The target is a cupin domain-containing protein from an unclassified Hahella, or possibly one domain of it.

Target sequence: MTSDVSPSIQQLVDQLQLSPHPEGGFYRRIFAAPFVVSTPHGERPSATLIYYLLPLGAFSQWHRLRHDEIWLHLGGDRIQIHAIAPDGALVTQTIGPDGGRDAHVPRMRWLAAEPEPGPAGYALVSCIVSPGFDFADFEMGDADELTLLYPKHFDLILRLSRSGSQGG

Starting minibinder: MMERLSPAQREVLERFLREKGLSPDSEAAERLAAALHAFQEAGETEAELRRFLEIFYEKFIKR

A model of the two together, with the target as the first chain:
């Protein structure tokens, strides 16, 4: 029997077997391709895919990947995905239940994300990384460094940075 | 959280924690276990598991 509200966040975490992500939210890798490719930084699966759950009020902190990432909306509310290019240009993509469902973040962009307010109270996405995700390719952003590099985005950078992080 | 790991994963994690001087009850141990649970599949070698733990520790725990 379903209720009149979206499934609770704890129910989704339990049902999908998610773990806390160091950037924020909850995740689990559900696919790593058996076909392996070479990169300058070692071998990787040709692609990986995670579930990623982001409760309202939480956010994905600024981070950067050496490889391309695709976001696919699976459920819940809309989510805004912000990317800062090396030249400082900001691109914001919104995906959700009633608009576009996919976003591509090119490699080497600083990326942060947060759900929009809505009836579900969370966004659930799949993130595909190709070549496949490895924490060796992952870099957490430092708010002090990022605000110096991209002063035009000072407020956005600070808003999507955790106070307990190194950049505080 | 460790109870969700395979016996092989748990054994490697417990040795890793001892080498780093981390209590199995610490927040760091919980975060390392959660990361293993989220990313590792059955059948990984001990070398693969240790590589994963070392990278995660360096990026998110040590500092």
């Amino acid at each position: 029997m379903t209720s009149d509200v979206s499934p609770s966040i704890q129910q989704l975490v339990d049902q999908l077997q998610l773990s806390p992500h160091p950037e924020g939210g909850f995740y689990r890798r559900i696919f790593a391709a058996p076909f392996v490719v070479s990169t300058p930084h070692g071998e990787r699966p040709s692609a990986t895919l995670i579930y990623y759950l982001l409760p309202l009020g939480a956010f994905s902190q600024w981070h950067r990947l050496r490889h391309d990432e695709i976001w696919l909306h699976l459920g819940g509310d809309r989510i805004q995905i912000h990317a800062i290019a090396p030249d400082g240009a900001l691109v914001t993509q919104t995906i959700g239940p009633d608009g576009g469902r996919d976003a591509h973040v090119p490699r080497m962009r600083w990326l942060a994300a947060e759900p929009e307010p809505g009836p579900a109270g969370y966004a659930l996405v799949s993130c595909i990384v190709s070549p496949g995700f490895d924490f060796a390719d992952f870099e957490m952003g430092d708010a002090d460094e990022l605000t110096l590099l991209y002063p035009k985005h000072f407020d956005l950078i600070l808003r999507l940075s955790r106070s307990g992080s190194q950049g505080g | 959280m460790m109870e969700r790991l395979s016996p092989a994963q748990r054994e490697v994690l417990e040795r890793f924690l001892r080498e780093k001087g981390l209590s199995p009850d610490s927040e760091a141990a919980e975060r390392l276990a959660a990361a293993l649970h989220a990313f590792q599949e059955a059948g990984e070698t001990e070398a693969e598991l240790r590589r994963f733990l070392e990278i995660f520790y360096e990026k998110f725990i040590k500092r």

All structures and binding outcomes here are computed, and none has been measured.

## Trial 1: E44M

Is E44M an improvement or a regression over the starting design? A large regression in predicted binding. The binder's loop residue Glu44 only brushes the target's Arg29, yet with methionine there is no reliable bound structure. Losing a negative charge near that arginine may matter, but so faint a contact hardly explains the drop.

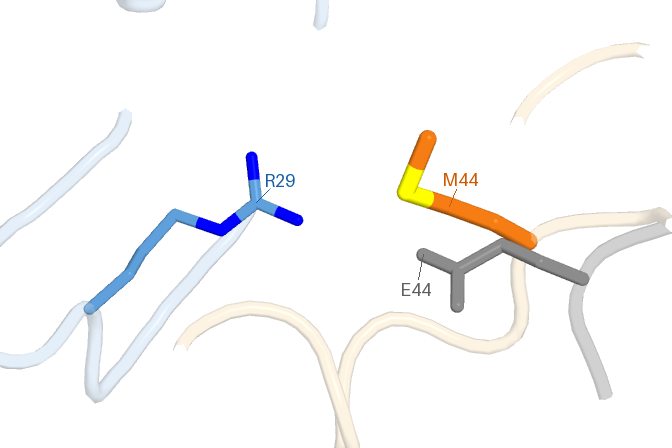
E44M overlaid on the earlier pose near target Arg29, with the old side chain gray, the new one orange and the target blue. Only one of the repeated predictions is pictured each time, with dashes for its possible hydrogen bonds; a bond that most other predictions lack is treated as absent in the text.

## Trial 2: R51V

Does the R51V variant lose affinity? Yes, the predicted loss is large. The binder's Arg51, in helix 3, forms a salt bridge with target Asp134, despite lying near target Arg44. Valine leaves the binder's placement uncertain, suggesting that the bridge outweighs any repulsion between the arginines.

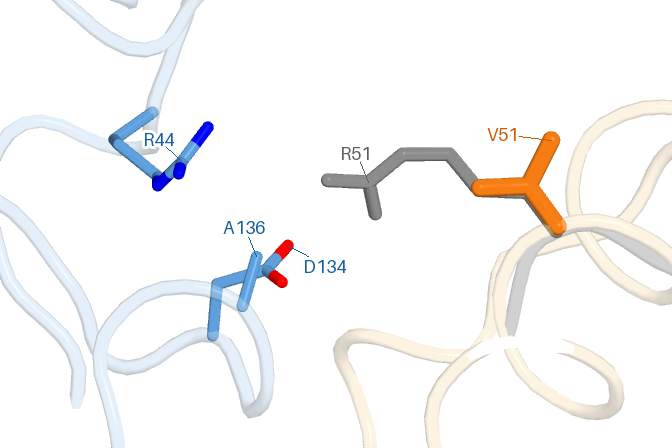
R51V overlaid on the earlier pose, with target Arg44, Asp134 and Ala136.

## Trial 3: H37F

Which binds more strongly, H37F or the running best? Neither; the predictions look equivalent, so the mutation is not kept. The binder's His37, in helix 2, rests against target Gln17 and hydrogen-bonds to Ser19. Phenylalanine keeps only the packing, so that hydrogen bond seems dispensable.

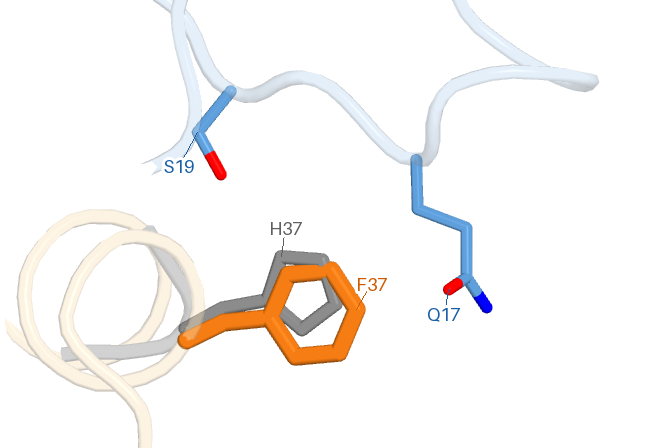
H37F beside target Gln17 and Ser19.

## Trial 4: R4I

Is binding enhanced by R4I? No, it is predicted to be greatly diminished. The binder's loop residue Arg4 merely grazes target Asp14 and Gln17, but the isoleucine variant cannot be placed reliably. Attraction to Asp14 may contribute, though these contacts explain little.

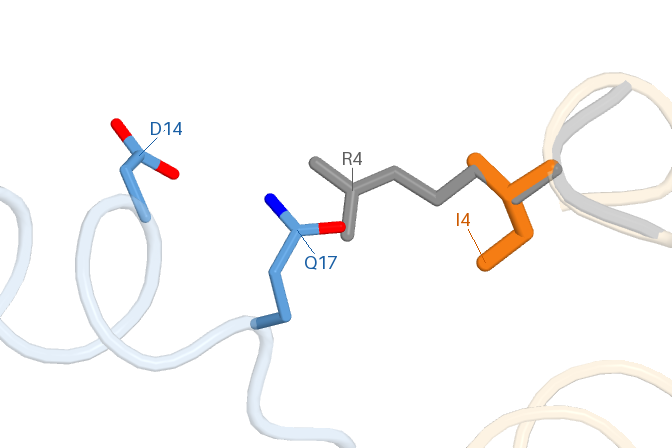
R4I overlaid on the earlier pose, with target Asp14 and Gln17.

## Trial 5: F39D+Q40I+E41S

Is F39D+Q40I+E41S an improvement or a regression? A predicted improvement, and all three mutations enter the running best.

In this binder loop, Phe39 lay against target Tyr27, Arg29, Phe133 and Phe135. Aspartate gives up the two phenylalanines but hydrogen-bonds to Tyr27 and forms a salt bridge with Arg29. Binder Gln40 had no steady partner, whereas Ile40 lies along target Arg29, Ile30, Phe31 and Ala32, a mostly nonpolar stretch suited to isoleucine. Binder Ser41, like the glutamate before it, makes only glancing contact. Charge pairing and new packing plausibly both help, but the trial cannot apportion credit.

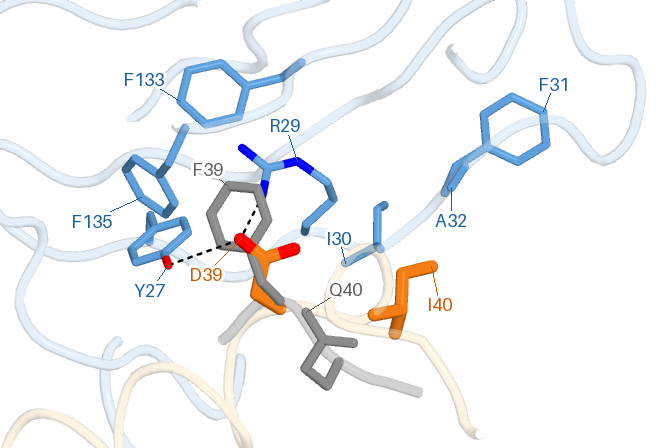
F39D+Q40I with target Tyr27, Arg29 through Ala32, Phe133 and Phe135.

## Trial 6: F56M

Does F56M cost affinity? Yes, predicted affinity falls. The binder's Phe56, in helix 3, touches target Pro22 and Phe135, while methionine keeps only Phe135. A broad ring probably spans the two better than a flexible chain. New packing between binder Asp39 and target Tyr27 does not compensate.

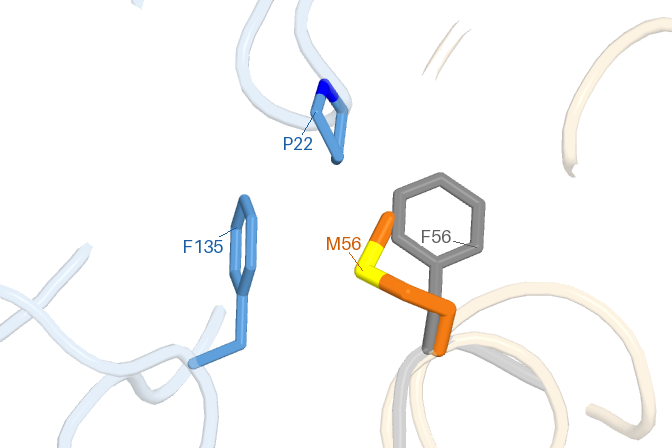
F56M with target Pro22 and Phe135.

## Trial 7: D39W

Rank D39W against the running best: which binds more strongly? The running best, by prediction. Tryptophan contacts target Arg29, Phe133 and Phe135 and makes a backbone hydrogen bond to Arg29, but aspartate's salt bridge and its bond to Tyr27 disappear. Binder Ile40 also loses target Phe31 and Ala32.

Elsewhere, binder His37 regains target Gln17 and Ser19, and binder Glu44 pairs with target Arg29. The loop's previous fit appears to be worth more than these gains.

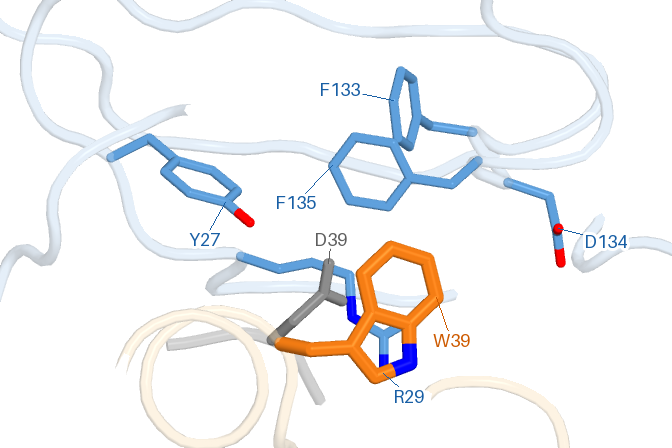
D39W with target Tyr27, Arg29, Phe133, Asp134 and Phe135.

## Trial 8: S41W+R51K+I55Y

Does S41W+R51K+I55Y enhance binding? No, predicted binding drops sharply, and no dependable complex emerges. On the binder, tryptophan adds bulk at the lightly touching Ser41, lysine keeps Arg51's charge but changes its reach toward target Asp134, and tyrosine replaces the Ile55 that meets target Phe135 and Ala136. Crowding or a poorer salt bridge could be responsible.

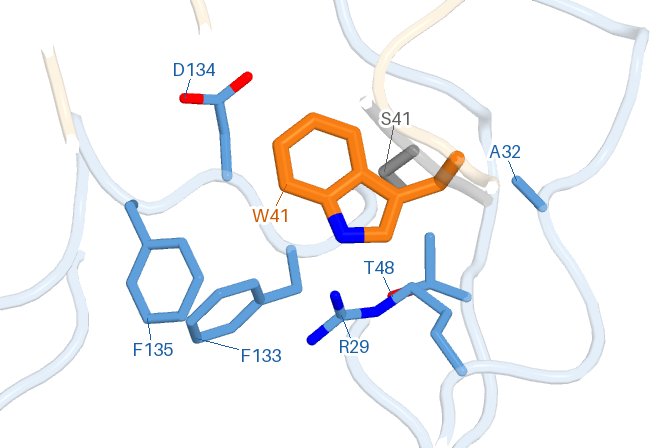
S41W overlaid on the earlier pose, with target Arg29, Ala32, Thr48 and Phe133 through Phe135.

## Trial 9: A35F

Is A35F a step forward or back? Back, in predicted binding. The binder's Ala35, in helix 2, scarcely reaches target Tyr27. Phenylalanine reaches target Phe135, but binder Phe52 loses its own contact with that ring. The newcomer seems to displace an existing partner.

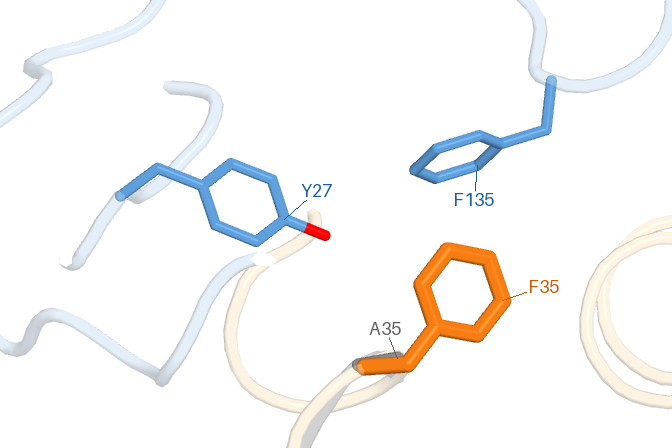
A35F with target Tyr27 and Phe135.

## Trial 10: A38V+R51E+I55L

Does A38V+R51E+I55L lose affinity? Yes, heavily in the prediction, with no trustworthy bound arrangement. Binder Ala38 sits against target Tyr27 and shares a backbone hydrogen bond with Arg29, a close approach that valine may obstruct. R51E puts a negative charge where the binder paired with target Asp134, and I55L reshapes a contact with target Phe135 and Ala136. Harm from the charge reversal would fit R51V, but is not isolated here.

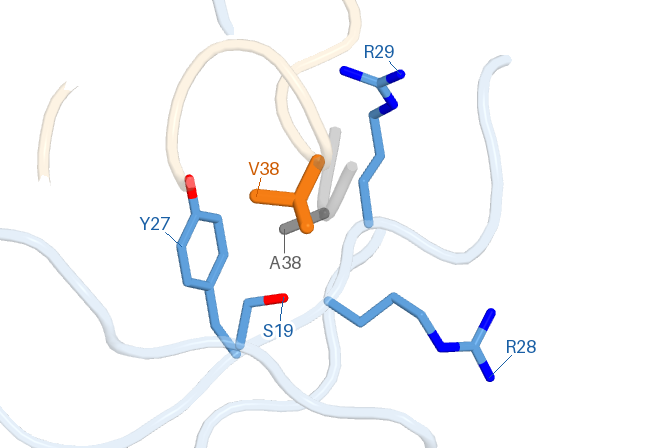
A38V with target Ser19, Tyr27, Arg28 and Arg29.

## Trial 11: A35S+A38Q+S41D

Which is stronger, A35S+A38Q+S41D or the running best? The running best is predicted to bind far more strongly. Two binder alanines near target Tyr27 turn polar, and binder Ser41 gives way to a charged residue near target Ala32 and Phe133. Burying polar groups may be costly, but the variant's position is too uncertain to tell.

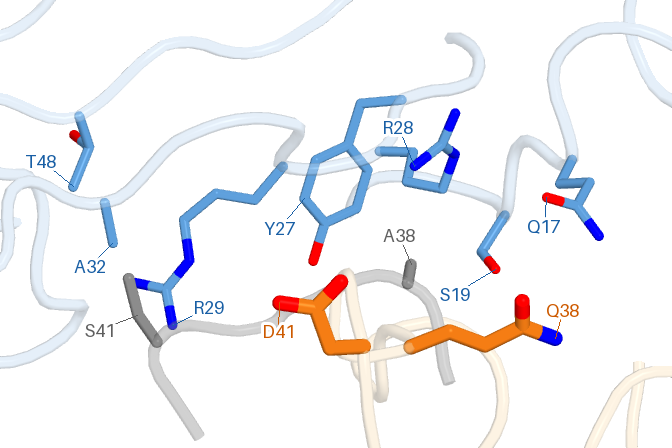
A38Q+S41D with target residues including Tyr27, Arg29, Ala32 and Thr48.

## Trial 12: D39F+I40V+L49M

Is binding enhanced by D39F+I40V+L49M? No, modelled binding is diminished. The binder's restored Phe39 touches target Arg29 and Phe133 and makes a backbone hydrogen bond to Arg29, but lacks aspartate's charge. Binder Glu44 takes up a salt bridge with that arginine instead. The shorter Val40 only skims the target, and binder position 49 has no steady contact before or after. This supports the value of the binder's Asp39 and Ile40 without separating them.

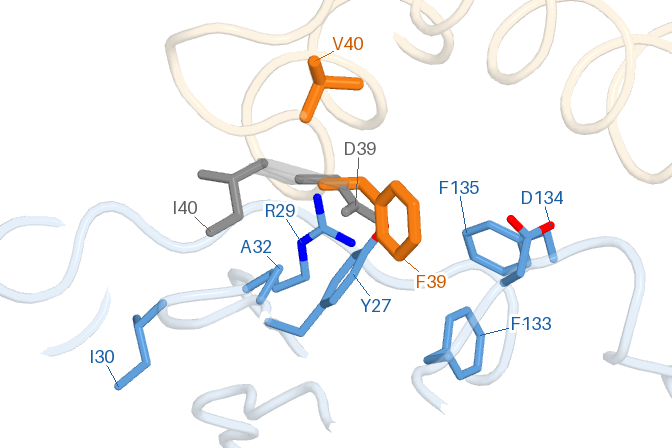
D39F+I40V with target residues including Tyr27, Arg29, Ile30, Ala32 and Phe133.

## Trial 13: A34E+I55F+F56M

Is A34E+I55F+F56M an improvement or a regression? A large predicted regression, leaving the binding mode unresolved. A34E adds charge where the binder's backbone bonds to target Ser19, while the other mutations reshape the surface facing target Phe135. F56M was already unfavorable alone; the deeper fall suggests further harm from one or both companions.

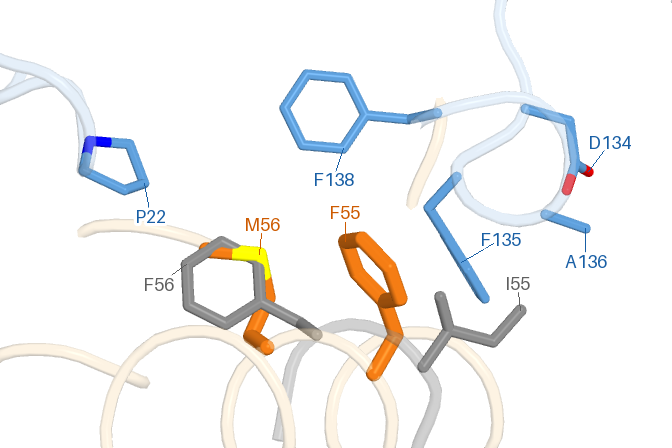
I55F+F56M with target Pro22, Asp134, Phe135, Ala136 and Phe138.

## Trial 14: A38D+S41Q+F60A

Does A38D+S41Q+F60A give up affinity? Yes, the computed loss is severe, and the new contacts cannot be established. F60A removes a binder ring that touches target Pro22, Phe135, Phe138 and Met140. A38D brings charge against target Tyr27, and S41Q lengthens a loop side chain. Lost hydrophobic packing and crowding are both plausible causes.

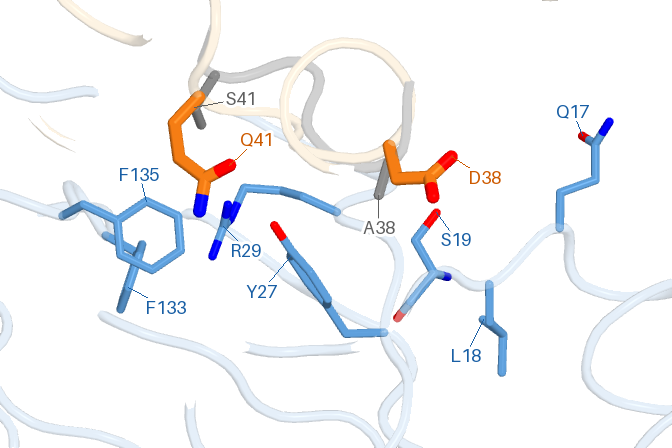
A38D+S41Q overlaid on the earlier pose, with target residues including Ser19, Tyr27, Arg29 and Phe133.

## Trial 15: H37Y

Rank H37Y against the running best: which binds more strongly? The variant is predicted to be stronger and becomes the running best. Binder His37 by now only grazes target Gln17 and Ser19, whereas tyrosine settles against Gln17. The binder's Ala38, Asp39 and Lys59 also gain packing with target Ser19, Tyr27 and Ala136, respectively.

Phenylalanine reached Gln17 too, without benefit. The difference may lie in tyrosine's hydroxyl, though no hydrogen bond from it appears, or in the neighboring loop, which has since changed.

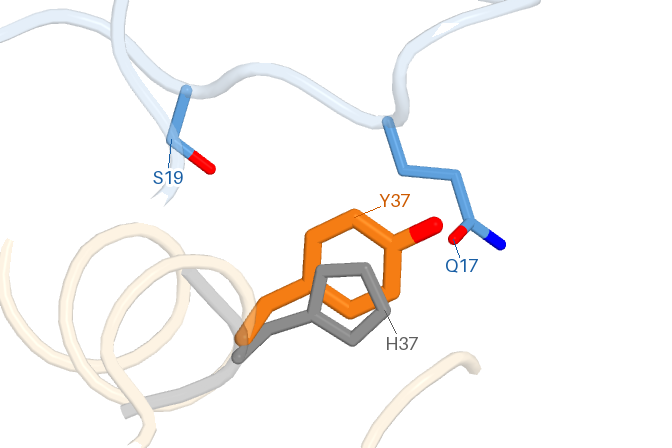
H37Y beside target Gln17 and Ser19.

## Trial 16: R63L

Does R63L enhance binding? No, predicted binding is essentially unaltered, and arginine stays. The binder's terminal Arg63 only brushes target Gly167, and leucine finds no lasting partner, so this position probably contributes little.

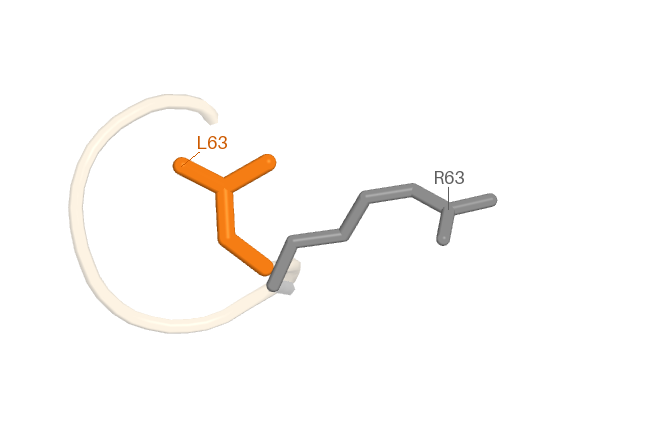
R63L, with no target residue close enough to be drawn.

## Trial 17: A34L+F56E+R63Y

Is A34L+F56E+R63Y an improvement or a regression? A steep regression in predicted binding, with no convincing bound structure. F56E puts a charge where a binder ring met the target's nonpolar Pro22 and Phe135, which is likely costly. A34L may also crowd target Ser19, while R63Y alters the peripheral tail. Their effects cannot be separated.

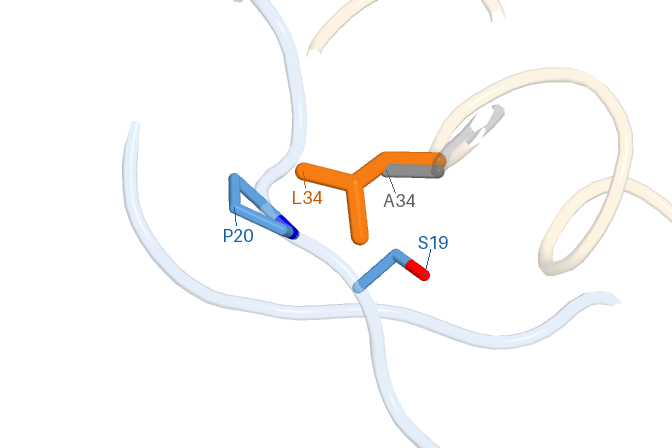
A34L overlaid on the earlier pose, with target Ser19 and Pro20.

## What the target wants

The overall best carries H37Y+F39D+Q40I+E41S. It is predicted to bind far better than the start, with a confidently modelled interface.

Final sequence: MMERLSPAQREVLERFLREKGLSPDSEAAERLAAALYADISAGETEAELRRFLEIFYEKFIKR

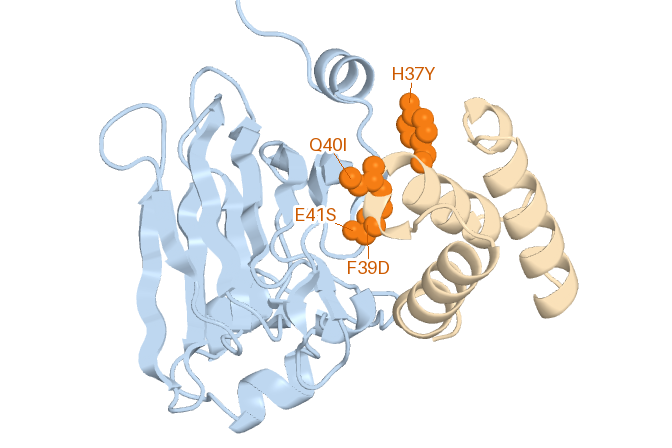
The final complex, with the target pale blue, the binder pale orange and side chains that differ from the start as orange spheres.

Along helix 2 and the following loop, the predictions favor a close, chemically matched fit. Binder Ala34 and Ala38 make backbone hydrogen bonds to target Ser19 and Arg29, and probably need to stay small, though they were only changed alongside other residues. Position 37 favors tyrosine against target Gln17. Aspartate at 39 and isoleucine at 40, accompanied by Ser41, suit the target's Tyr27 and its stretch from Arg29 to Ala32.

On helix 3, the predictions favor the binder's hydrophobic Phe52, Ile55, Phe56 and Phe60 around target Phe135. Binder Arg51 supplies the salt bridge to target Asp134, and binder Lys59, never varied, hydrogen-bonds to the nearby target backbone.

The predictions argue against large rings at binder positions 35 and 39, against removing the ring at 56, and against swapping Arg4, Glu44 or Arg51 for nonpolar residues, even where the charged residue seems hardly to touch the target.